Engineer: The target is acylphosphatase from a Chloroflexota bacterium.

Target sequence: MKIVSILINGKVQGVGFRAFVLGCANSRGLIGWVKNLRDGRVNIVAGGSEHDLDVFLAAVKSGPPGSKVNHIIVDEVQYDERLNNGLQNFVVVGR

Starting minibinder sequence: SEEEEELVKLLPEEDREQYRKMRAAFDKFMSAFLEAMRQSENGEADPITPEDEEKMLQQPAQFREQIRAFVKEKVEKAKAQ

This is the structural model for those sequences.
């Protein structure tokens, strides 16, 4: 299990990016949130299995139609799967 | 807490290592939450509504409860031995 903090540069605001992220996170049962930053970046915090986060990250790198992901910074921490018991919320901030 | 950390010192190394991993996960989520609140307060991100804040806080709160339950379980087990 991992928690990741992701900063994304590119054409990622005003293109349905946060809704796309929500769909990807929900399909994998991830916890966390996504928000727009005033400087044009998107920040994601996500928690789940290493496999589910790998699939999620690959999807985020591709993005929705009309987006362009130029650069991603990922910072991560390992955690015990017992901590993830019963958590199923992913939050879109500002929606 | 400081009391919790003193209790953990009394546990076998396996349990101390597990505690450190659980604490690191909690610290990561809490740090990310506090940064998100700071960014919103400073106008660096969209405002966080009270409803969103409550949902965001549920995640570290559940981690904290799992950590408390883990320490309680392991301390009681150690006393029984």
């Amino acid at each position: 299990m991992k928690i990741v903090s992701i900063l994304i540069n590119g054409k990622v605001q005003g293109v349905g990016f946060r809704a796309f992220v929500l769909g990807c996170a929900n399909s994998r049962g991830l916890i966390g949130w996504v928000k727009n930053l005033r400087d044009g970046r998107v920040n994601i915090v996500a928690g789940g299995s290493e496999h589910d986060l790998d699939v999620f990250l690959a999807a985020v790198k591709s993005g929705p139609p009309g987006s362009k992901v130029n650069h991603i910074i990922v910072d991560e921490v390992q955690y015990d799967e017992r901590l993830n018991n019963g958590l199923q919320n992913f939050v879109v901030v500002g929606r | 807490s400081e009391e919790e950390e003193e209790l953990v010192k009394l546990l076998p190394e396996e349990d101390r290592e597990q505690y450190r991993k659980m604490r690191a996960a909690f610290d990561k989520f809490m740090s990310a939450f506090l940064e998100a609140m700071r960014q919103s307060e400073n106008g660096e991100a969209d405002p966080i509504t009270p409803e969103d804040e409550e949902k965001m806080l549920q995640q570290p709160a559940q981690f904290r409860e799992q950590i408390r339950a883990f320490v309680k379980e392991k301390v009681e087990k150690a006393k029984a031995q």

Analyst: All structures and binding effects here are computed estimates, still to be confirmed by experiment.

Engineer: Binder F63, in helix 3, sits against the target's I3, I31, Y79, L83 and L87. Any binding benefit from F63Y?

Analyst: None. It's a predicted liability relative to the starting design, which remains the incumbent. The mutant has no reliable placement on the target. Possibly this greasy patch cannot accommodate an added hydroxyl.

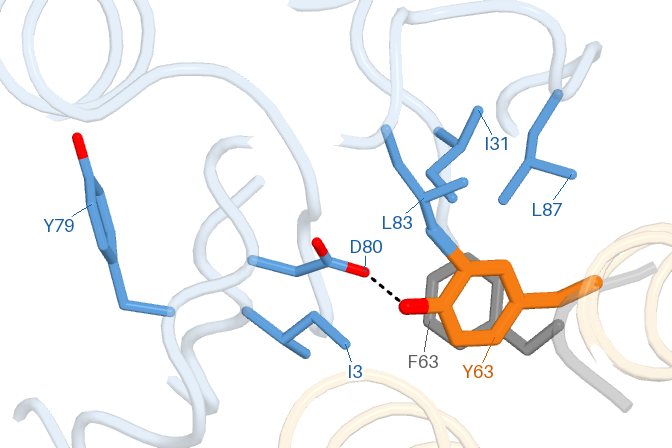
F63Y with target I3, I31, Y79, L83 and L87, showing the old side chain in gray, the new in orange and target residues in blue. Here and below, any dashes link polar atoms that lie close in one sampled model; the description keeps to bonds found in a majority of the models.

Engineer: Binder A36, in helix 2, touches target K35. How would A36D change engagement with the target?

Analyst: It weakens predicted engagement, and the bound arrangement becomes uncertain. An acid beside a lysine looks attractive, but this spot may suit only a small, nonpolar residue. Aspartate is also a poor helix former.

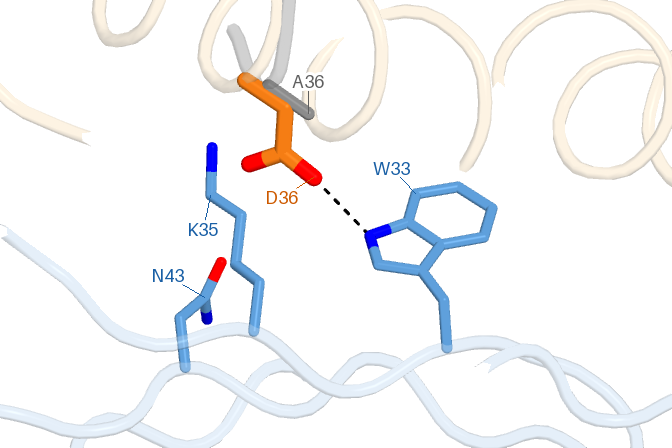
A36D with target W33, K35 and N43.

Engineer: Binder Q66, in helix 3, rests on target L83. Is Q66N likely to hurt the interaction?

Analyst: No, it's predicted to help, and this design becomes the incumbent. N66 keeps that contact and hydrogen-bonds to the target backbone at R82, L83 and N85. The shorter side chain seems to position its amide well for this loop, outweighing contacts lost elsewhere.

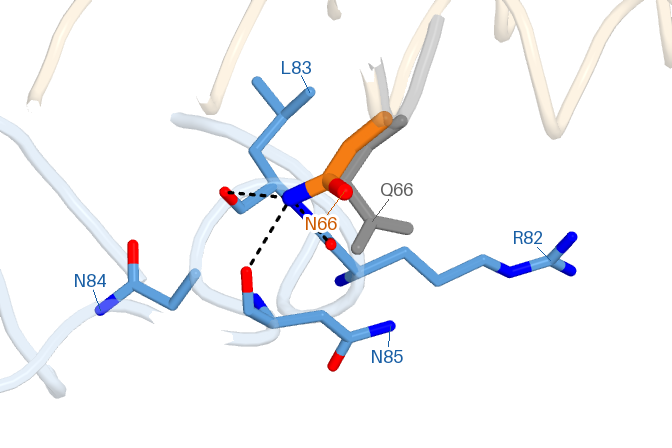
Q66N with target R82, L83, N84 and N85.

Engineer: Binder loop residue E44 shares a backbone-to-backbone hydrogen bond with target R38. How's binding affected by E44L?

Analyst: Negatively, in the prediction. That bond survives, so the local contacts don't explain the decline. Elsewhere, binder D52 loses touch with target V91, which may contribute.

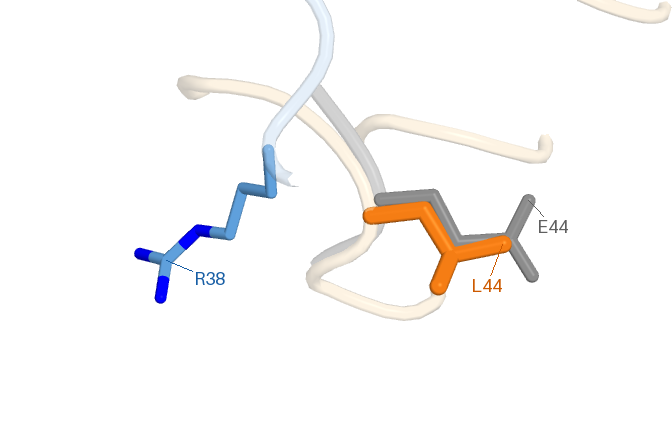
E44L with target R38.

Engineer: Binder K28, in helix 2, lies across target I3, E76 and V77 and forms a salt bridge with D75. Does the K28H design hold on as well as before?

Analyst: No, it's expected to hold on less well. Histidine still meets target I3 and V77 and hydrogen-bonds to S5, but that apparently doesn't compensate for losing the interaction with D75.

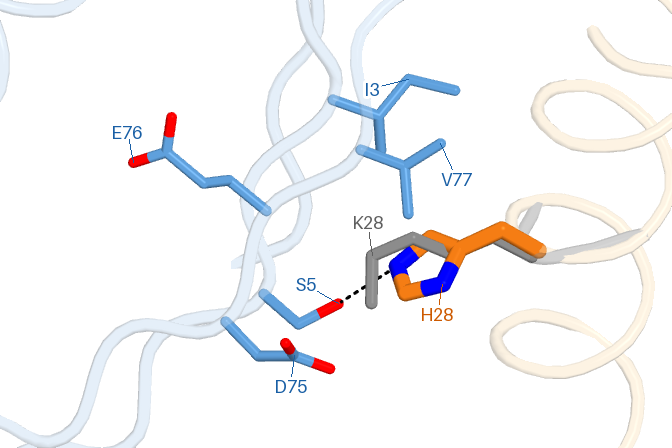
K28H with target I3, S5, D75, E76 and V77.

Engineer: So K28 keeps its contacts. Along the same binder helix, Q18 hydrogen-bonds to target D80, K21 grazes target Q78, and Q39 hydrogen-bonds to target K35. Would Q18I, K21Q, K28Y and Q39E together leave it binding any differently from the incumbent?

Analyst: Yes, more strongly as modelled, and all four carry forward. I18 leans on target D80, Q21 stays peripheral, and E39 forms a salt bridge with target K35. Y28 covers target I3, D75 and V77 and hydrogen-bonds to D75, which histidine failed to engage. Better packing and charge pairing are plausible reasons, but no single mutation can take the credit.

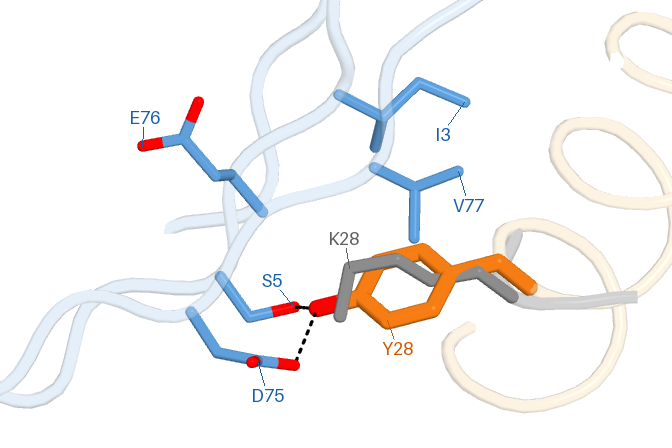
K28Y with target I3, S5, D75, E76 and V77.

Engineer: Binder F29, in helix 2, contacts I3, W33 and V45 on the target's strands. Any binding benefit from F29L?

Analyst: Yes, a predicted benefit, making this the incumbent. Leucine touches only target W33, but binder Q59 regains packing against target G32, and binder F63 against target I3. A smaller residue may let its neighbours settle closer.

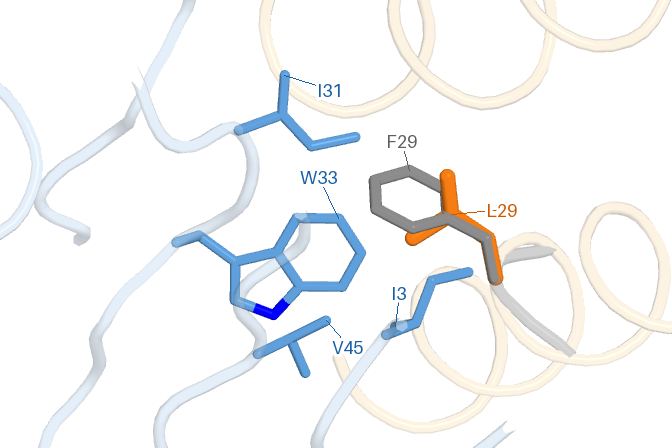
F29L with target I3, I31, W33 and V45.

Engineer: With binder L29 now on target W33, how would L29V change engagement?

Analyst: It greatly weakens computed engagement, so leucine stays. Valine touches target I3 and W33, but binder F63 loses target Y79. Smaller is not always better: a short, beta-branched side chain may fit differently and support the helix less well.

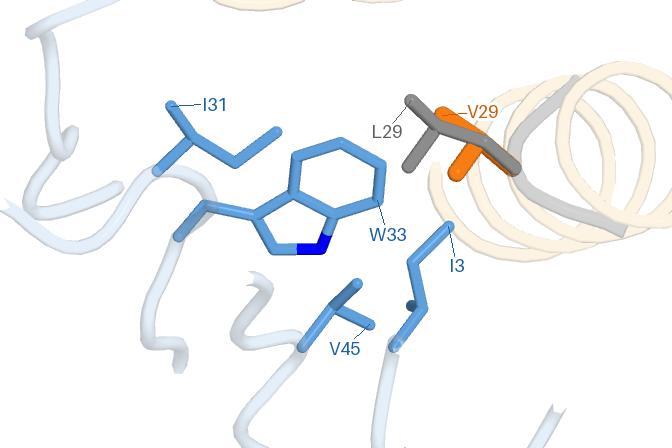
L29V with target I3, I31, W33 and V45.

Engineer: Binder M22, in helix 2, contacts target D80, R82 and L83. In binder helix 3, M56 meets target W33, V91 and V93, Q62 meets target L87, and I67 meets target L83. Are M22E, M56Y, Q62A and I67F together likely to hurt the interaction?

Analyst: Yes, they're predicted to hurt it badly. No dependable complex emerges. An acid near target D80 or crowding by the new rings could be responsible, but the effects can't be separated.

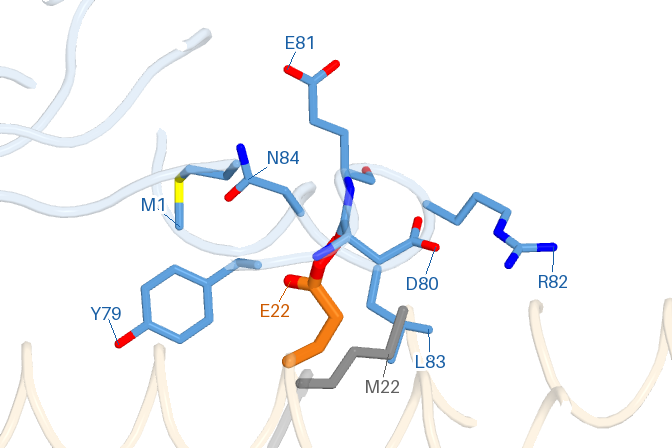
M22E with target Y79, D80, E81, R82 and L83.

Engineer: Binder F63 again spans target I3, I31, Y79, L83 and L87. How's binding affected by F63I?

Analyst: Very negatively, by prediction. Isoleucine reaches only target L83 and L87. Together with the tyrosine result, this suggests the patch prefers a broad ring without a polar tip.

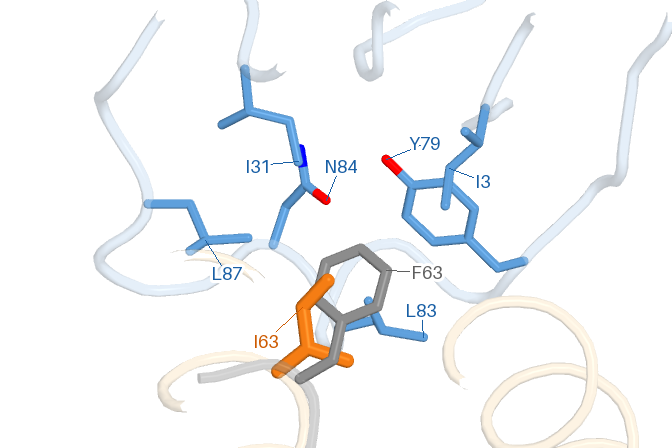
F63I with target I3, I31, Y79, L83 and L87.

Engineer: Binder Q21 skims target Q78, Y79 and D80. In the binder loop, A45 touches target L37, while D46 pairs with target R18 and bonds to N36 through the backbone. Binder N66 hydrogen-bonds to the backbone of target L83 and N85. Does a design with Q21A, A45E, D46S and N66F hold on as well?

Analyst: No, its predicted hold is far poorer, and its position on the target is unresolved. Serine lacks the charge for the salt bridge and phenylalanine lacks the hydrogen-bonding amide. Either could matter, though neither is isolated here.

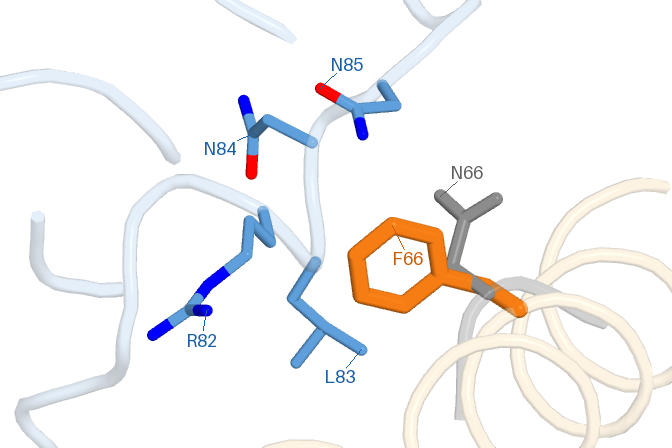
N66F, overlaid on the earlier design's pose, with target R82, L83, N84 and N85.

Engineer: Binder D46 thus keeps its partners. Binder K9, in helix 1, has no lasting target contact. Binder Y28 covers target I3, D75 and V77 and hydrogen-bonds to S5 and D75. Binder Q59, in helix 3, touches target G32 and L87 and bonds to the backbone of G32 and N89. Would K9A, Y28L, D46E and Q59M leave it binding any differently?

Analyst: Yes, far more weakly in the model. A9 stays off the interface, and E46 keeps the salt bridge but loses the backbone bond. L28 and M59 still pack against the target, without their predecessors' hydrogen bonds. Greasy contact may be a poor substitute for those bonds, though individual blame is uncertain.

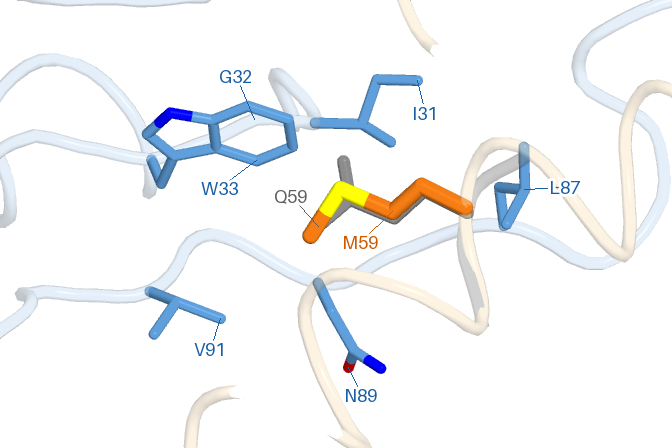
Q59M with target I31, G32, W33, L87 and N89.

Engineer: Binder I18 rests on target D80 and binder L29 on target W33, with Q21 and Y28 as just described. Any binding benefit from reverting them through I18Q, Q21K, Y28K and L29F?

Analyst: None. It's a large predicted liability. Q18 hydrogen-bonds to target D80, K21 brushes target Q78, K28 recovers its salt bridge with target D75, and F29 spreads over target I3, I31, G32, W33 and V45. These attractive contacts don't explain the result, but it agrees with the earlier gains in the opposite direction.

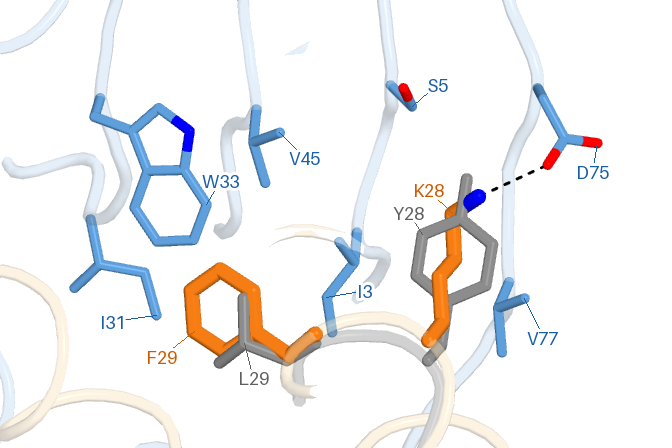
Y28K and L29F with target I3, S5, I31, W33, V45, D75 and V77.

Engineer: Binder M22 still lies against target D80, R82 and L83. How would M22G change engagement?

Analyst: It strengthens predicted engagement and gives a new incumbent. Glycine only grazes target L83, but binder I18 now reaches that residue, binder E14 forms a salt bridge with target R82, and binder L29 meets target I3. Removing bulk may let the target loop sit more comfortably, even though binder F63 loses target I3 and I31.

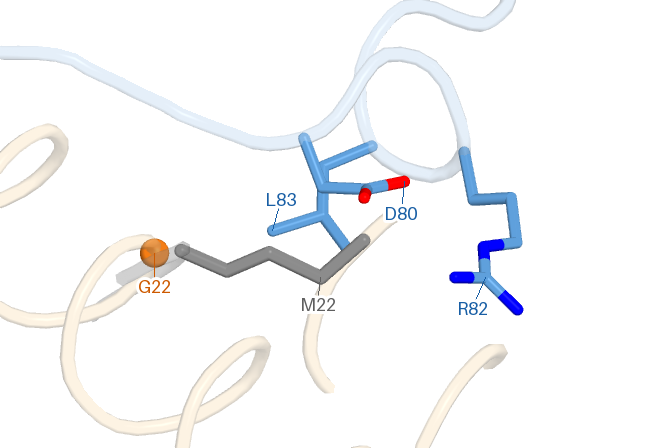
M22G with target D80, R82 and L83.

Engineer: Binder E39 has a salt bridge with target K35. Is E39D likely to hurt the interaction?

Analyst: No, the predicted interaction stays about the same, and the incumbent keeps E39. The bridge persists, although binder A36 loses contact with target K35. Either acid seems adequate.

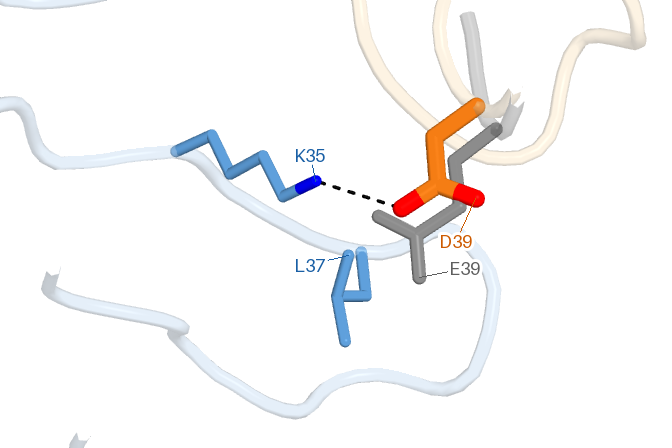
E39D with target K35 and L37.

Engineer: Binder E44 retains its backbone bond with target R38. How's binding affected by E44P?

Analyst: Very negatively, as computed, with no trustworthy bound arrangement. Proline lacks a backbone amide hydrogen and restricts the loop's shape, either of which could disrupt that pairing. Leucine keeps the bond and still fares worse, so the bond is probably only part of the explanation.

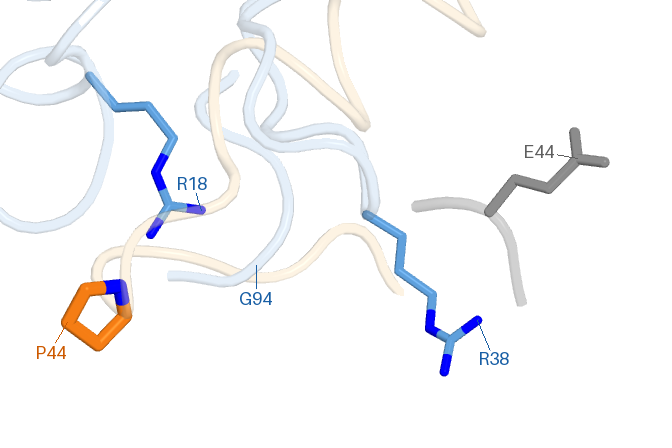
E44P, overlaid on the earlier design's pose, with target R18, R38 and G94.

Engineer: Binder K74, in helix 3, sits near target R82, another positive charge. Does the K74Q design hold on as well as before?

Analyst: Yes, about as well in the prediction, and the incumbent stands. Q74 makes no consistent target contact, while binder F70 gains one with target R82. Any repulsion from the lysine seems to cost little.

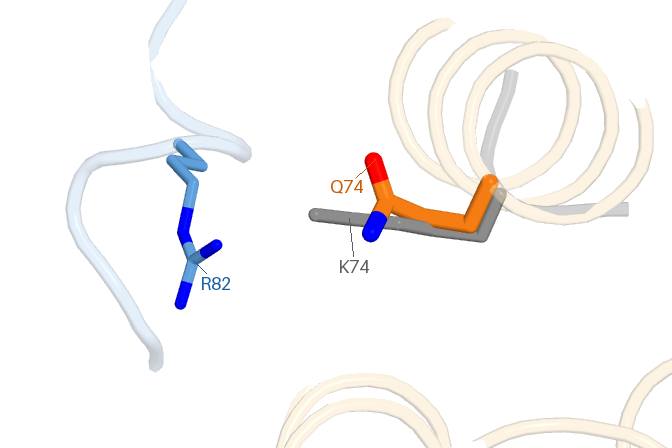
K74Q with target R82.

Engineer: Which design comes out best overall?

Analyst: The one carrying Q18I, K21Q, M22G, K28Y, F29L, Q39E and Q66N. It is predicted to bind far better than the start, with a confidently modelled interface.

Final sequence: SEEEEELVKLLPEEDREIYRQGRAAFDYLMSAFLEAMRESENGEADPITPEDEEKMLQQPAQFRENIRAFVKEKVEKAKAQ

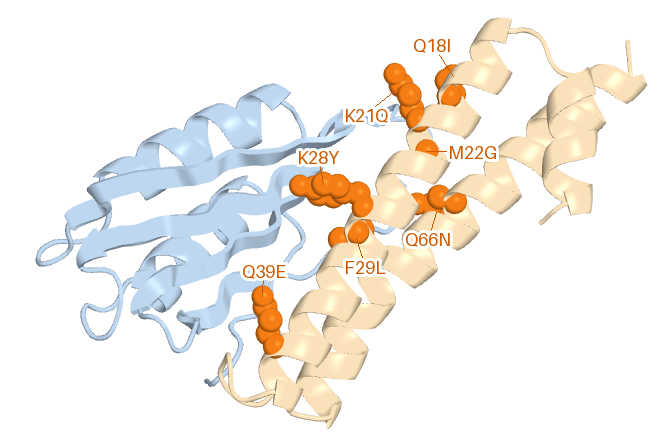
The final complex, with the target pale blue, the binder pale orange and side chains that differ from the start as orange spheres.

Engineer: What does this target want from a binder?

Analyst: The predictions favor a well-fitted nonpolar centre: binder L29 on target I3 and W33, binder M56 on target W33, V91 and V93, and binder F63 on target Y79, L83 and L87. Fit appears to matter more than bulk, since leucine beats phenylalanine and valine at binder position 29, and glycine beats methionine at 22.

Around that centre, they favor asparagine at binder position 66 to bond with the target's loop backbone. Binder Y28 beside target S5 and D75, binder Q59 on the target backbone, and acids at binder positions 39 and 46 facing target K35 and R18 also look useful, though that evidence comes mostly from combined mutations.

In the binder, the predictions favor keeping A36 and E44. They argue against aspartate at 36, leucine or proline at 44, histidine at 28, tyrosine or isoleucine at 63, and trading well-placed hydrogen bonds for greasy contact.